Mutations in a minibinder designed against a colicin immunity protein

The starting design is a 66-residue, three-helix minibinder that lies against a colicin immunity protein from Enterobacterales, mainly through its second helix.

Target sequence: MSMKLIEIAQALLDSKLTADEYESQYLNVWRKERDDGTLRNDSNDVGYCAAELFSLADCYTSSPNRDGSDLDENELKIEVKKTLEKYNFLKKE

Starting design: NKIKKEIKKYVKEGKKLLKKVKKDKEAVKELKRLERMVKHFGDVYGESVPERALKEFKKAIKKYAQ

Here is the predicted structure of the unmutated complex.
Amino acid sequence: MSMKLIEIAQALLDSKLTADEYESQYLNVWRKERDDGTLRNDSNDVGYCAAELFSLADCYTSSPNRDGSDLDENELKIEVKKTLEKYNFLKKE
Amino acid sequence: NKIKKEIKKYVKEGKKLLKKVKKDKEAVKELKRLERMVKHFGDVYGESVPERALKEFKKAIKKYAQ
Repeated sequence: MSMKLIEIAQALLDSKLTADEYESQYLNVWRKERDDGTLRNDSNDVGYCAAELFSLADCYTSSPNRDGSDLDENELKIEVKKTLEKYNFLKKE
Repeated sequence: NKIKKEIKKYVKEGKKLLKKVKKDKEAVKELKRLERMVKHFGDVYGESVPERALKEFKKAIKKYAQ
């Protein structure tokens, strides 16, 4: 698993990406790392962090039909910050 | 293995959230994140996931999301 996924999440917190851009770029890198075999990593904080960040992107759906279970942009940023802090990746630039 | 332990931990947390979703909208959001995270662990690492528990979480999310 590469640091690119973590860096995309850091860029969201730095306001260099919108939530929609985060979702799109995160999923694109996720698919590429799956194809080249880097995603499969059993015992590594980068891998756990990346899986949580992926779930946040999944819960922020780009659908215009939001419901009470979905994250808006501000909620997404809050949860991404908590996740990066949990794994000690906060403030990587 | 360590991935199976993480899945079990998240399922336990999800069951606790099920008790809160009737009264707490934040618990609904949190439950959805846990459900998606468990699914992603299964997809990425090829581990079996507790499908009955995930179905229960999905039903509660749908019911209480408005």

Early in helix 2, binder Lys29, Lys32, Arg33 and Arg36 form salt bridges with target Glu75, Asp70, Glu79 and Asp58, respectively. Farther along, binder His40, Phe41 and Val44 meet the target's aromatic Phe54, Tyr48 and Trp30. All structures, and all effects on binding, are computed rather than measured. Each variant is built on and compared with the reference, the best design so far.

Arg36Tyr/His40Thr ranks lower than the starting design. Both original side chains engage target Asp58, by a salt bridge and a hydrogen bond, so leaving that carboxylate unpaired may be the cost. The variant cannot be placed reliably, and its own contacts are unknown.

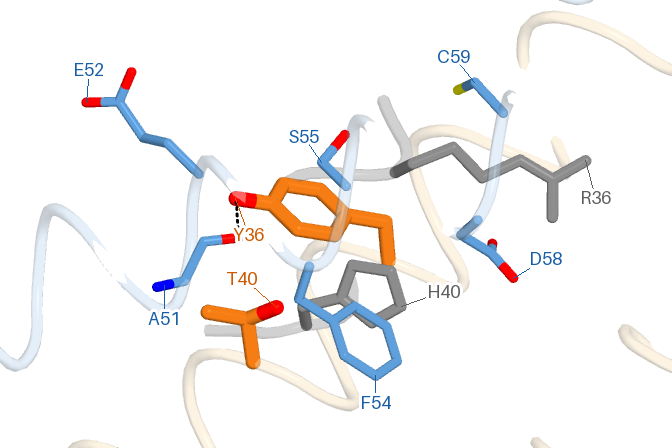
Arg36Tyr/His40Thr near target Phe54 and Asp58, with old side chains gray, new ones orange and target residues blue. Only one of the repeated predictions is pictured each time, with dashes for its possible hydrogen bonds; the description keeps to bonds found in a majority of the models.

Tyr10Thr/Lys29Asn/His40Val comes out behind in the prediction. It removes the charge that pairs with target Glu75 and the ring that hydrogen-bonds to target Asp58. No dependable binding mode emerges, and the mutations' effects cannot be separated.

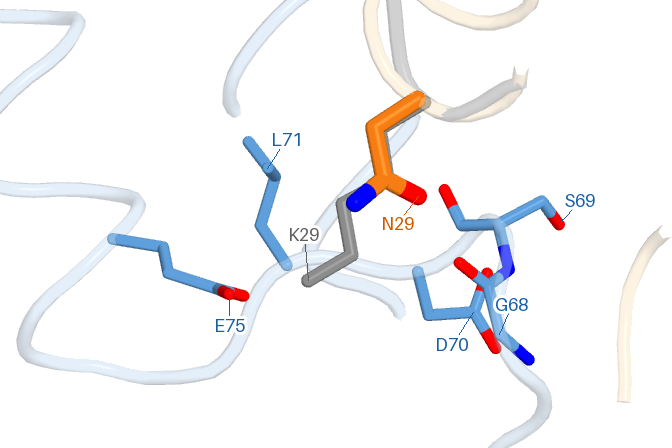
Lys29Asn, overlaid on the earlier pose, near target Ser69 and Glu75.

Arg36Lys/Val44Phe leaves computed binding about unchanged and is not kept. Lysine preserves the bridge to target Asp58, and phenylalanine reaches target Arg34 as well as Trp30 and Leu39. Binder Arg33, however, loses its bridge to target Glu79, possibly offsetting any gain.

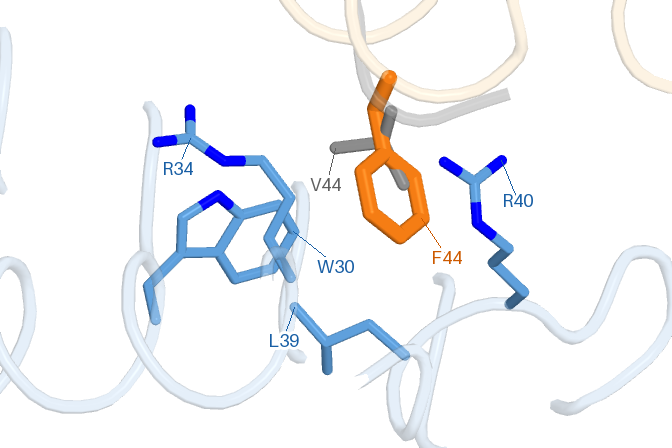
Val44Phe beside target Trp30, Arg34 and Leu39.

Val28Leu raises predicted affinity and becomes the reference. Both side chains rest against Ser69 in a target loop, where the longer leucine may fit more closely. Binder His40 also gains contact with target Trp30.

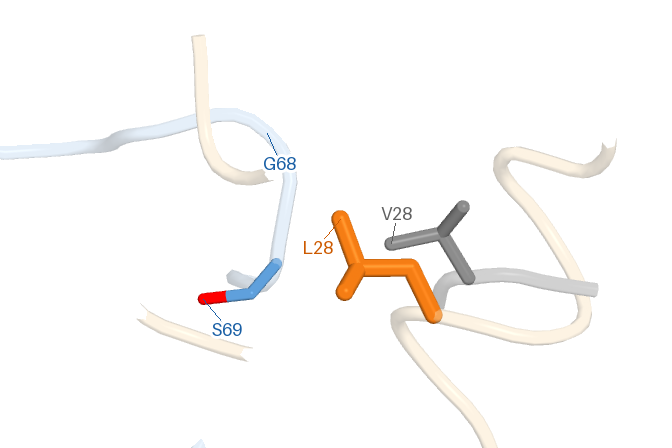
Val28Leu beside target Gly68 and Ser69.

Lys2Glu/Arg33Ile/Met37Thr ranks higher and is carried forward. In the middle of helix 2, methionine touches target Glu52, whereas threonine also reaches Ala51 and hydrogen-bonds to Ser55 through both side chain and backbone. Binder Ile33 offers a nonpolar surface to target Leu56, and Glu2, near the binder's N-terminus, bonds to target Asn44. Binder Tyr10 gains hydrogen bonds to target Lys86 and Tyr87. Any of these could contribute.

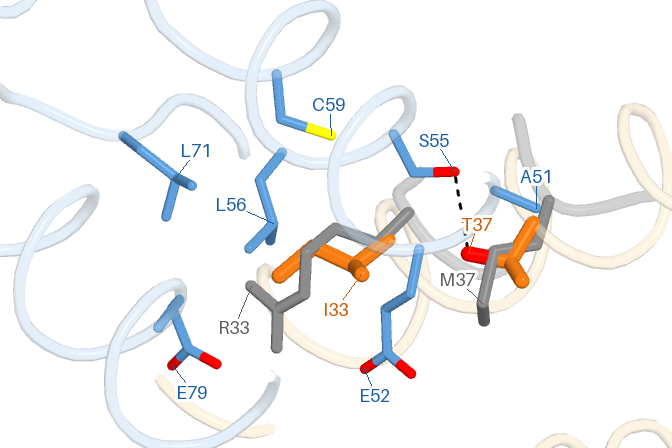
Arg33Ile/Met37Thr among target Glu52, Ser55, Leu56 and Glu79.

With Thr37Glu/Glu51Asp, computed binding falls steeply. Binder position 51, in helix 3, has no lasting target contact, which points to position 37. Glutamate there removes the hydroxyl bonded to target Ser55 and would bring negative charge near target Glu52, although no reliable structure confirms this.

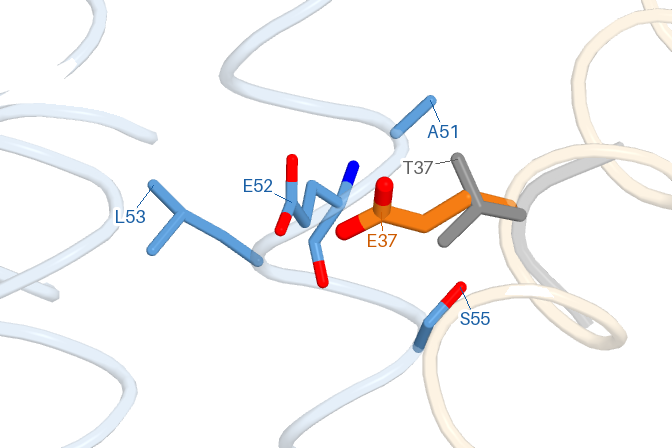
Thr37Glu, overlaid on the earlier pose, near target Glu52 and Ser55.

Glu2Val/Tyr10Trp/Lys32Val is far less likely to bind, by the model. Each mutation removes an engaged polar group: the carboxylate bonded to target Asn44, the hydroxyl bonded to target Glu52, Lys86 and Tyr87, and the amine paired with target Asp70. Together these losses may explain why the complex has no well-defined arrangement.

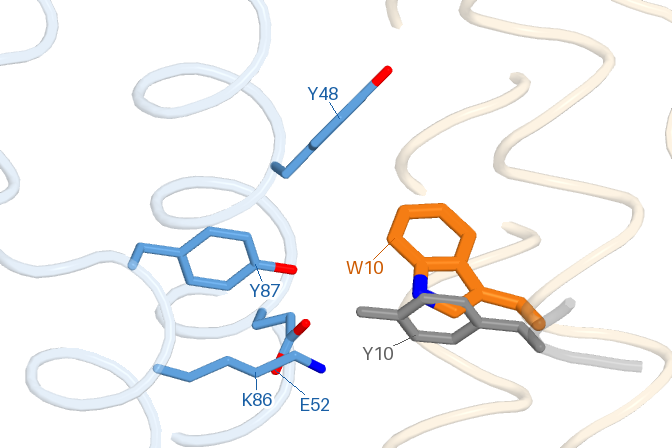
Tyr10Trp near target Tyr48, Glu52, Lys86 and Tyr87.

Phe41Leu ranks about level with the reference, which stays. Leucine covers target Tyr48 and Ala51 as phenylalanine does, suggesting that this site does not need an aromatic ring.

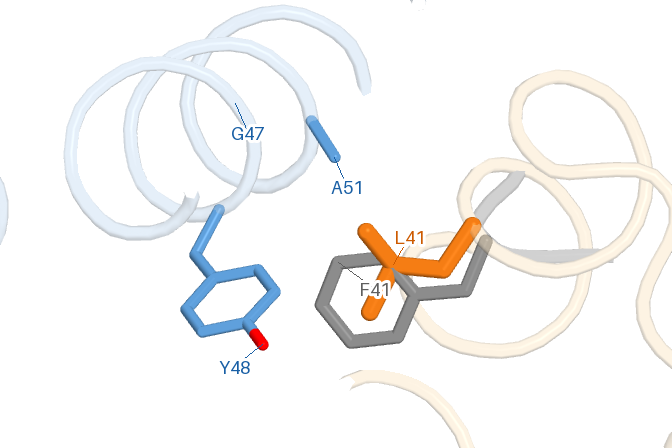
Phe41Leu beside target Tyr48 and Ala51.

His40Leu/Phe41Ile/Ala65Gly comes out ahead in the prediction and is adopted. Where histidine meets target Phe54 and Ser55, leucine lies against Trp30, Ala51 and Phe54, a nonpolar patch that plausibly suits it. Binder Ile41 keeps contact with target Tyr48. In helix 3, Gly65 gives up target Asp67 but retains the backbone hydrogen bond to target Gly68. The gain belongs to the set as a whole.

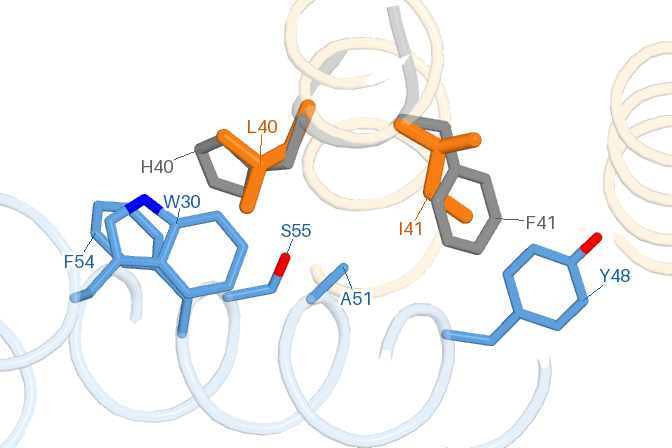
His40Leu/Phe41Ile among target Trp30, Tyr48, Ala51 and Phe54.

Predicted affinity is much lower for Val44His/Tyr45Val. Late in helix 2, a polar ring replaces the valine that sits against target Trp30 and Leu39, while a lightly engaged tyrosine is shortened. A poorer hydrophobic match is plausible, but the variant's placement is too uncertain to show it.

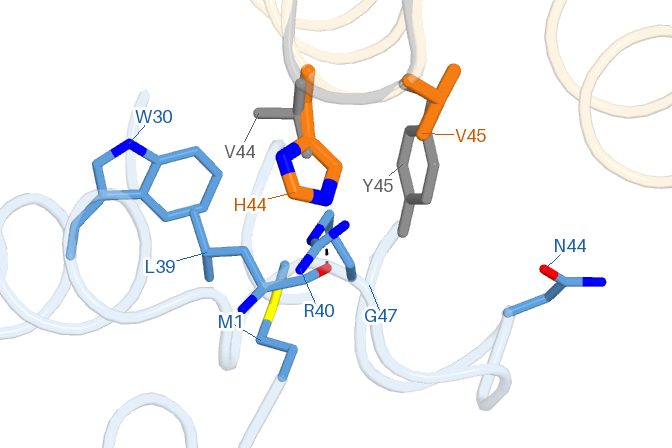
Val44His/Tyr45Val near target Trp30, Leu39, Asn44 and Gly47.

Glu26Arg makes little difference to the ranking and is dropped. Reversing this helix 2 charge appears to trade one repulsion for another, since glutamate lies near target Glu79 and arginine near target Lys82.

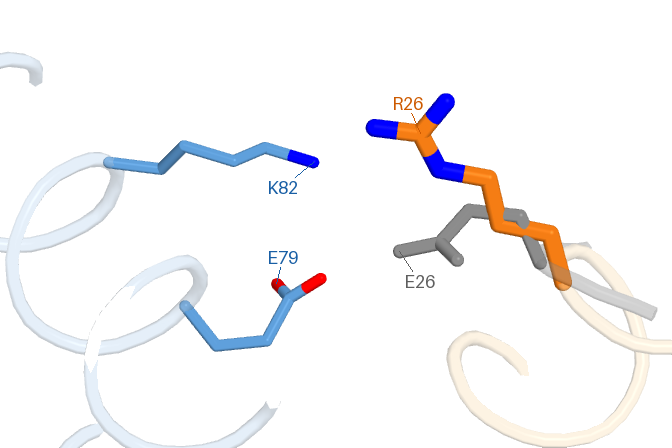
Glu26Arg near target Glu79 and Lys82.

Thr37Val ranks far lower. Valine has nearly the shape of threonine and still touches target Ala51 and Glu52, but this position's hydrogen bonds to target Ser55 disappear. A new backbone bond from binder Ile33 to that serine does not compensate. This single mutation strongly suggests that the hydroxyl matters.

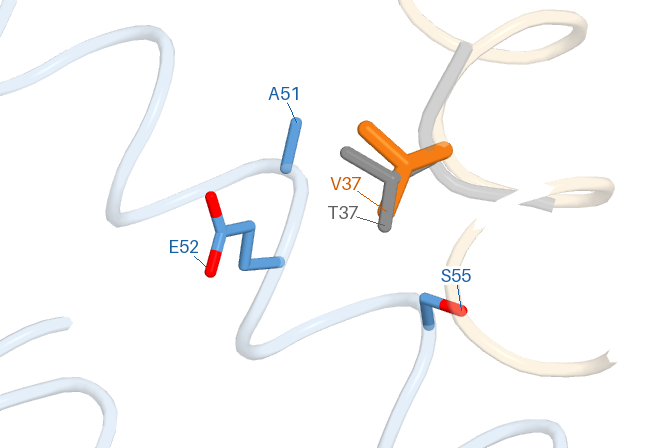
Thr37Val beside target Ala51, Glu52 and Ser55.

Glu26Lys/Lys29Arg/Leu40Tyr falls well behind in the prediction. The new lysine finds no stable partner, arginine keeps the bridge to target Glu75, and tyrosine leaves target Ala51 while bonding to Asp58. Binder Glu30 loses its bridge to target Lys82. These mixed changes do not clearly explain so large a drop.

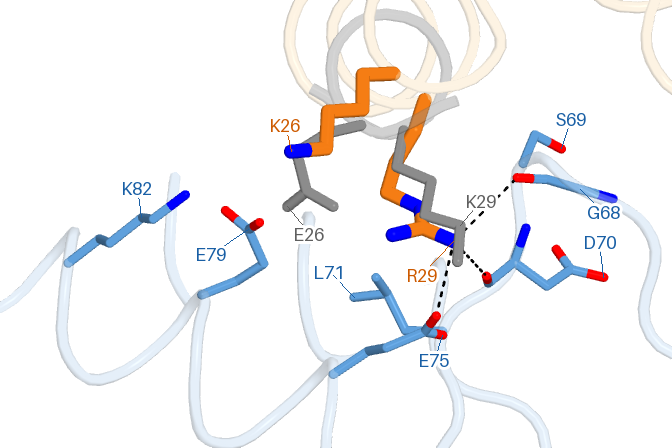
Glu26Lys/Lys29Arg near target Asp70, Glu75, Glu79 and Lys82.

Computed binding goes down sharply with Leu28Ser. The small polar side chain no longer holds against target Ser69, and neighboring binder Lys29 loses packing with target Leu71 and Glu75. Given leucine's earlier advantage over valine, nonpolar bulk here seems to help seat the helix on the target loop.

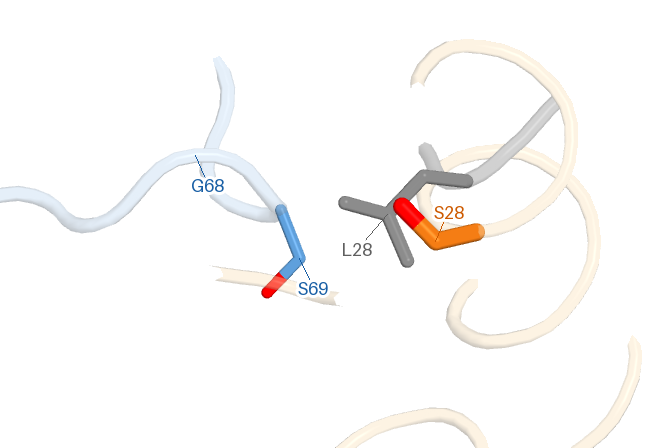
Leu28Ser beside target Gly68 and Ser69.

Ile3Pro/Glu30Tyr is more likely to bind, by the model, and becomes the reference. Binder Glu30 pairs with target Lys82 but lies near the like-charged Glu79. Neutral tyrosine avoids that repulsion, rests on target Glu52 and hydrogen-bonds to it and to Lys86. In helix 1, proline only grazes target Tyr48, where isoleucine makes firmer contact, while binder Glu6 gains a bond to target Tyr87. The tyrosine offers the readier explanation, but neither mutation is tested alone.

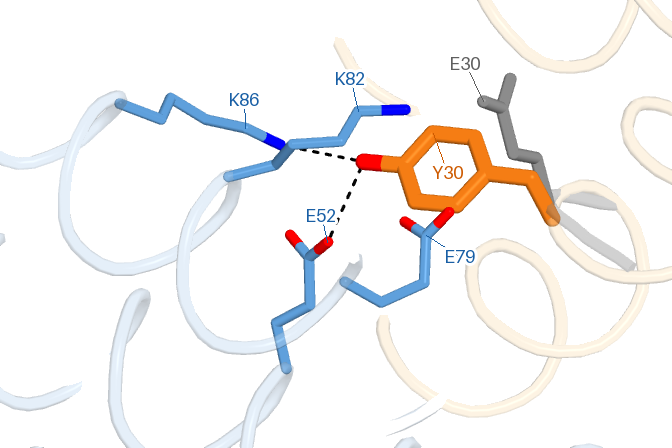
Glu30Tyr among target Glu52, Glu79, Lys82 and Lys86.

Tyr10Leu/Ile33Leu has much lower predicted affinity. Leucine at helix 1 position 10 cannot make tyrosine's hydrogen bonds to target Glu52 and Tyr87. Binder Leu33 keeps target Leu56 and Cys59 but leaves Glu52 and Leu71, and binder Tyr30 shifts toward target Glu79 and Lys82. The shared withdrawal from target Glu52 is a likely cause.

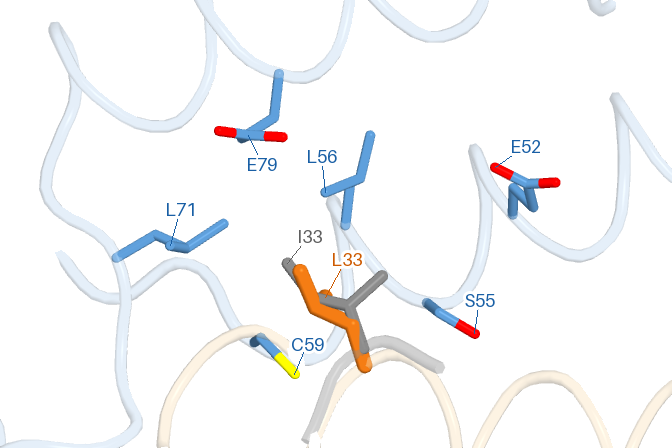
Ile33Leu among target Glu52, Leu56, Cys59 and Leu71.

Lys29Tyr/Leu40His/Tyr45Trp ranks far below the reference. Tyrosine forfeits the salt bridge to target Glu75, histidine gives up target Ala51 for Trp30 and Ser55, and tryptophan adds target Gly47. Binder Tyr30 again leaves target Glu52. The lost polar pairings may outweigh the added aromatic contact.

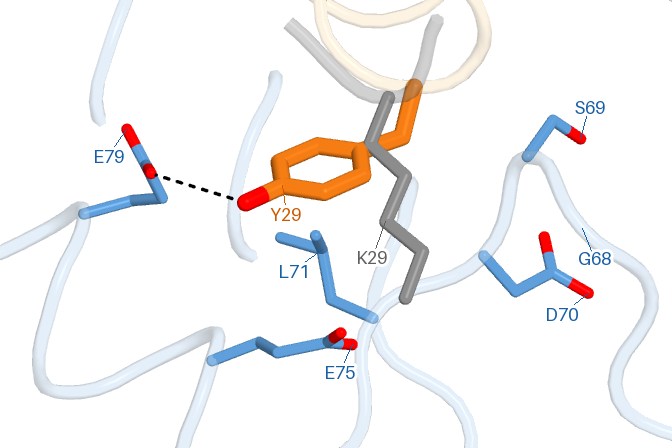
Lys29Tyr near target Ser69, Leu71, Glu75 and Glu79.

Ile41Ser greatly lowers computed binding. Serine probably offers too little nonpolar surface to cover target Tyr48, as phenylalanine, leucine and isoleucine all do, and the model finds no convincing fit for the variant.

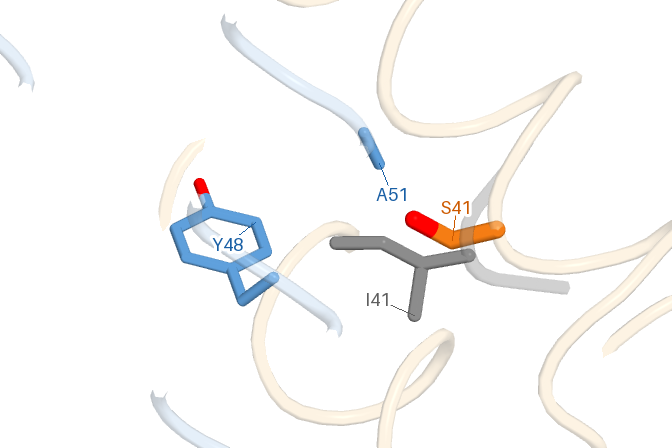
Ile41Ser beside target Tyr48 and Ala51.

The best design overall carries Lys2Glu/Ile3Pro/Val28Leu/Glu30Tyr/Arg33Ile/Met37Thr/His40Leu/Phe41Ile/Ala65Gly. It ranks far above the starting design, and its interface is predicted with confidence.

Final design: NEPKKEIKKYVKEGKKLLKKVKKDKEALKYLKILERTVKLIGDVYGESVPERALKEFKKAIKKYGQ

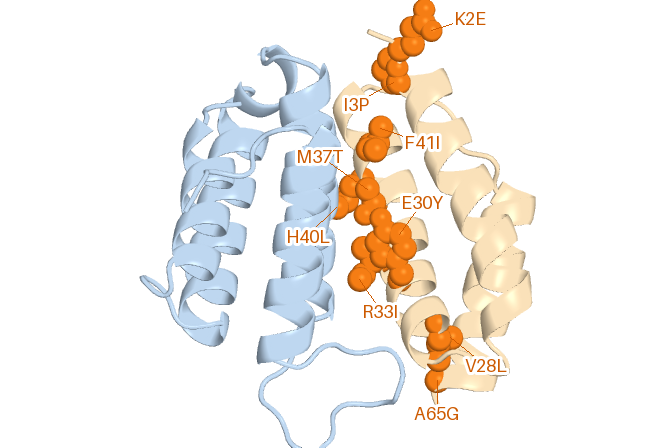
The final complex, with the target pale blue, the binder pale orange and side chains that differ from the start as orange spheres.

The predictions favor a binder whose second helix matches successive regions of this target. Along the target loop and nearby acids, they favor a sizeable nonpolar residue at binder position 28, such as leucine, and positive side chains at 29, 32 and 36 facing target Glu75, Asp70 and Asp58. At the center, they favor binder Thr37 with its hydroxyl on target Ser55, along with binder Tyr10, Tyr30 and Ile33 gathered around target Glu52. Over the target's aromatic patch, they favor hydrophobic side chains: leucine at binder position 40, isoleucine, leucine or phenylalanine at 41, and valine or possibly phenylalanine at 44.

Single mutations give the clearest warnings, against serine at binder position 28 or 41 and against removing the hydroxyl at 37. Less directly, the combined variants argue against placing an acid at 37, putting a polar ring at 40 or 44, removing the lysine salt bridges, or dismantling the hydrogen bonds around target Glu52.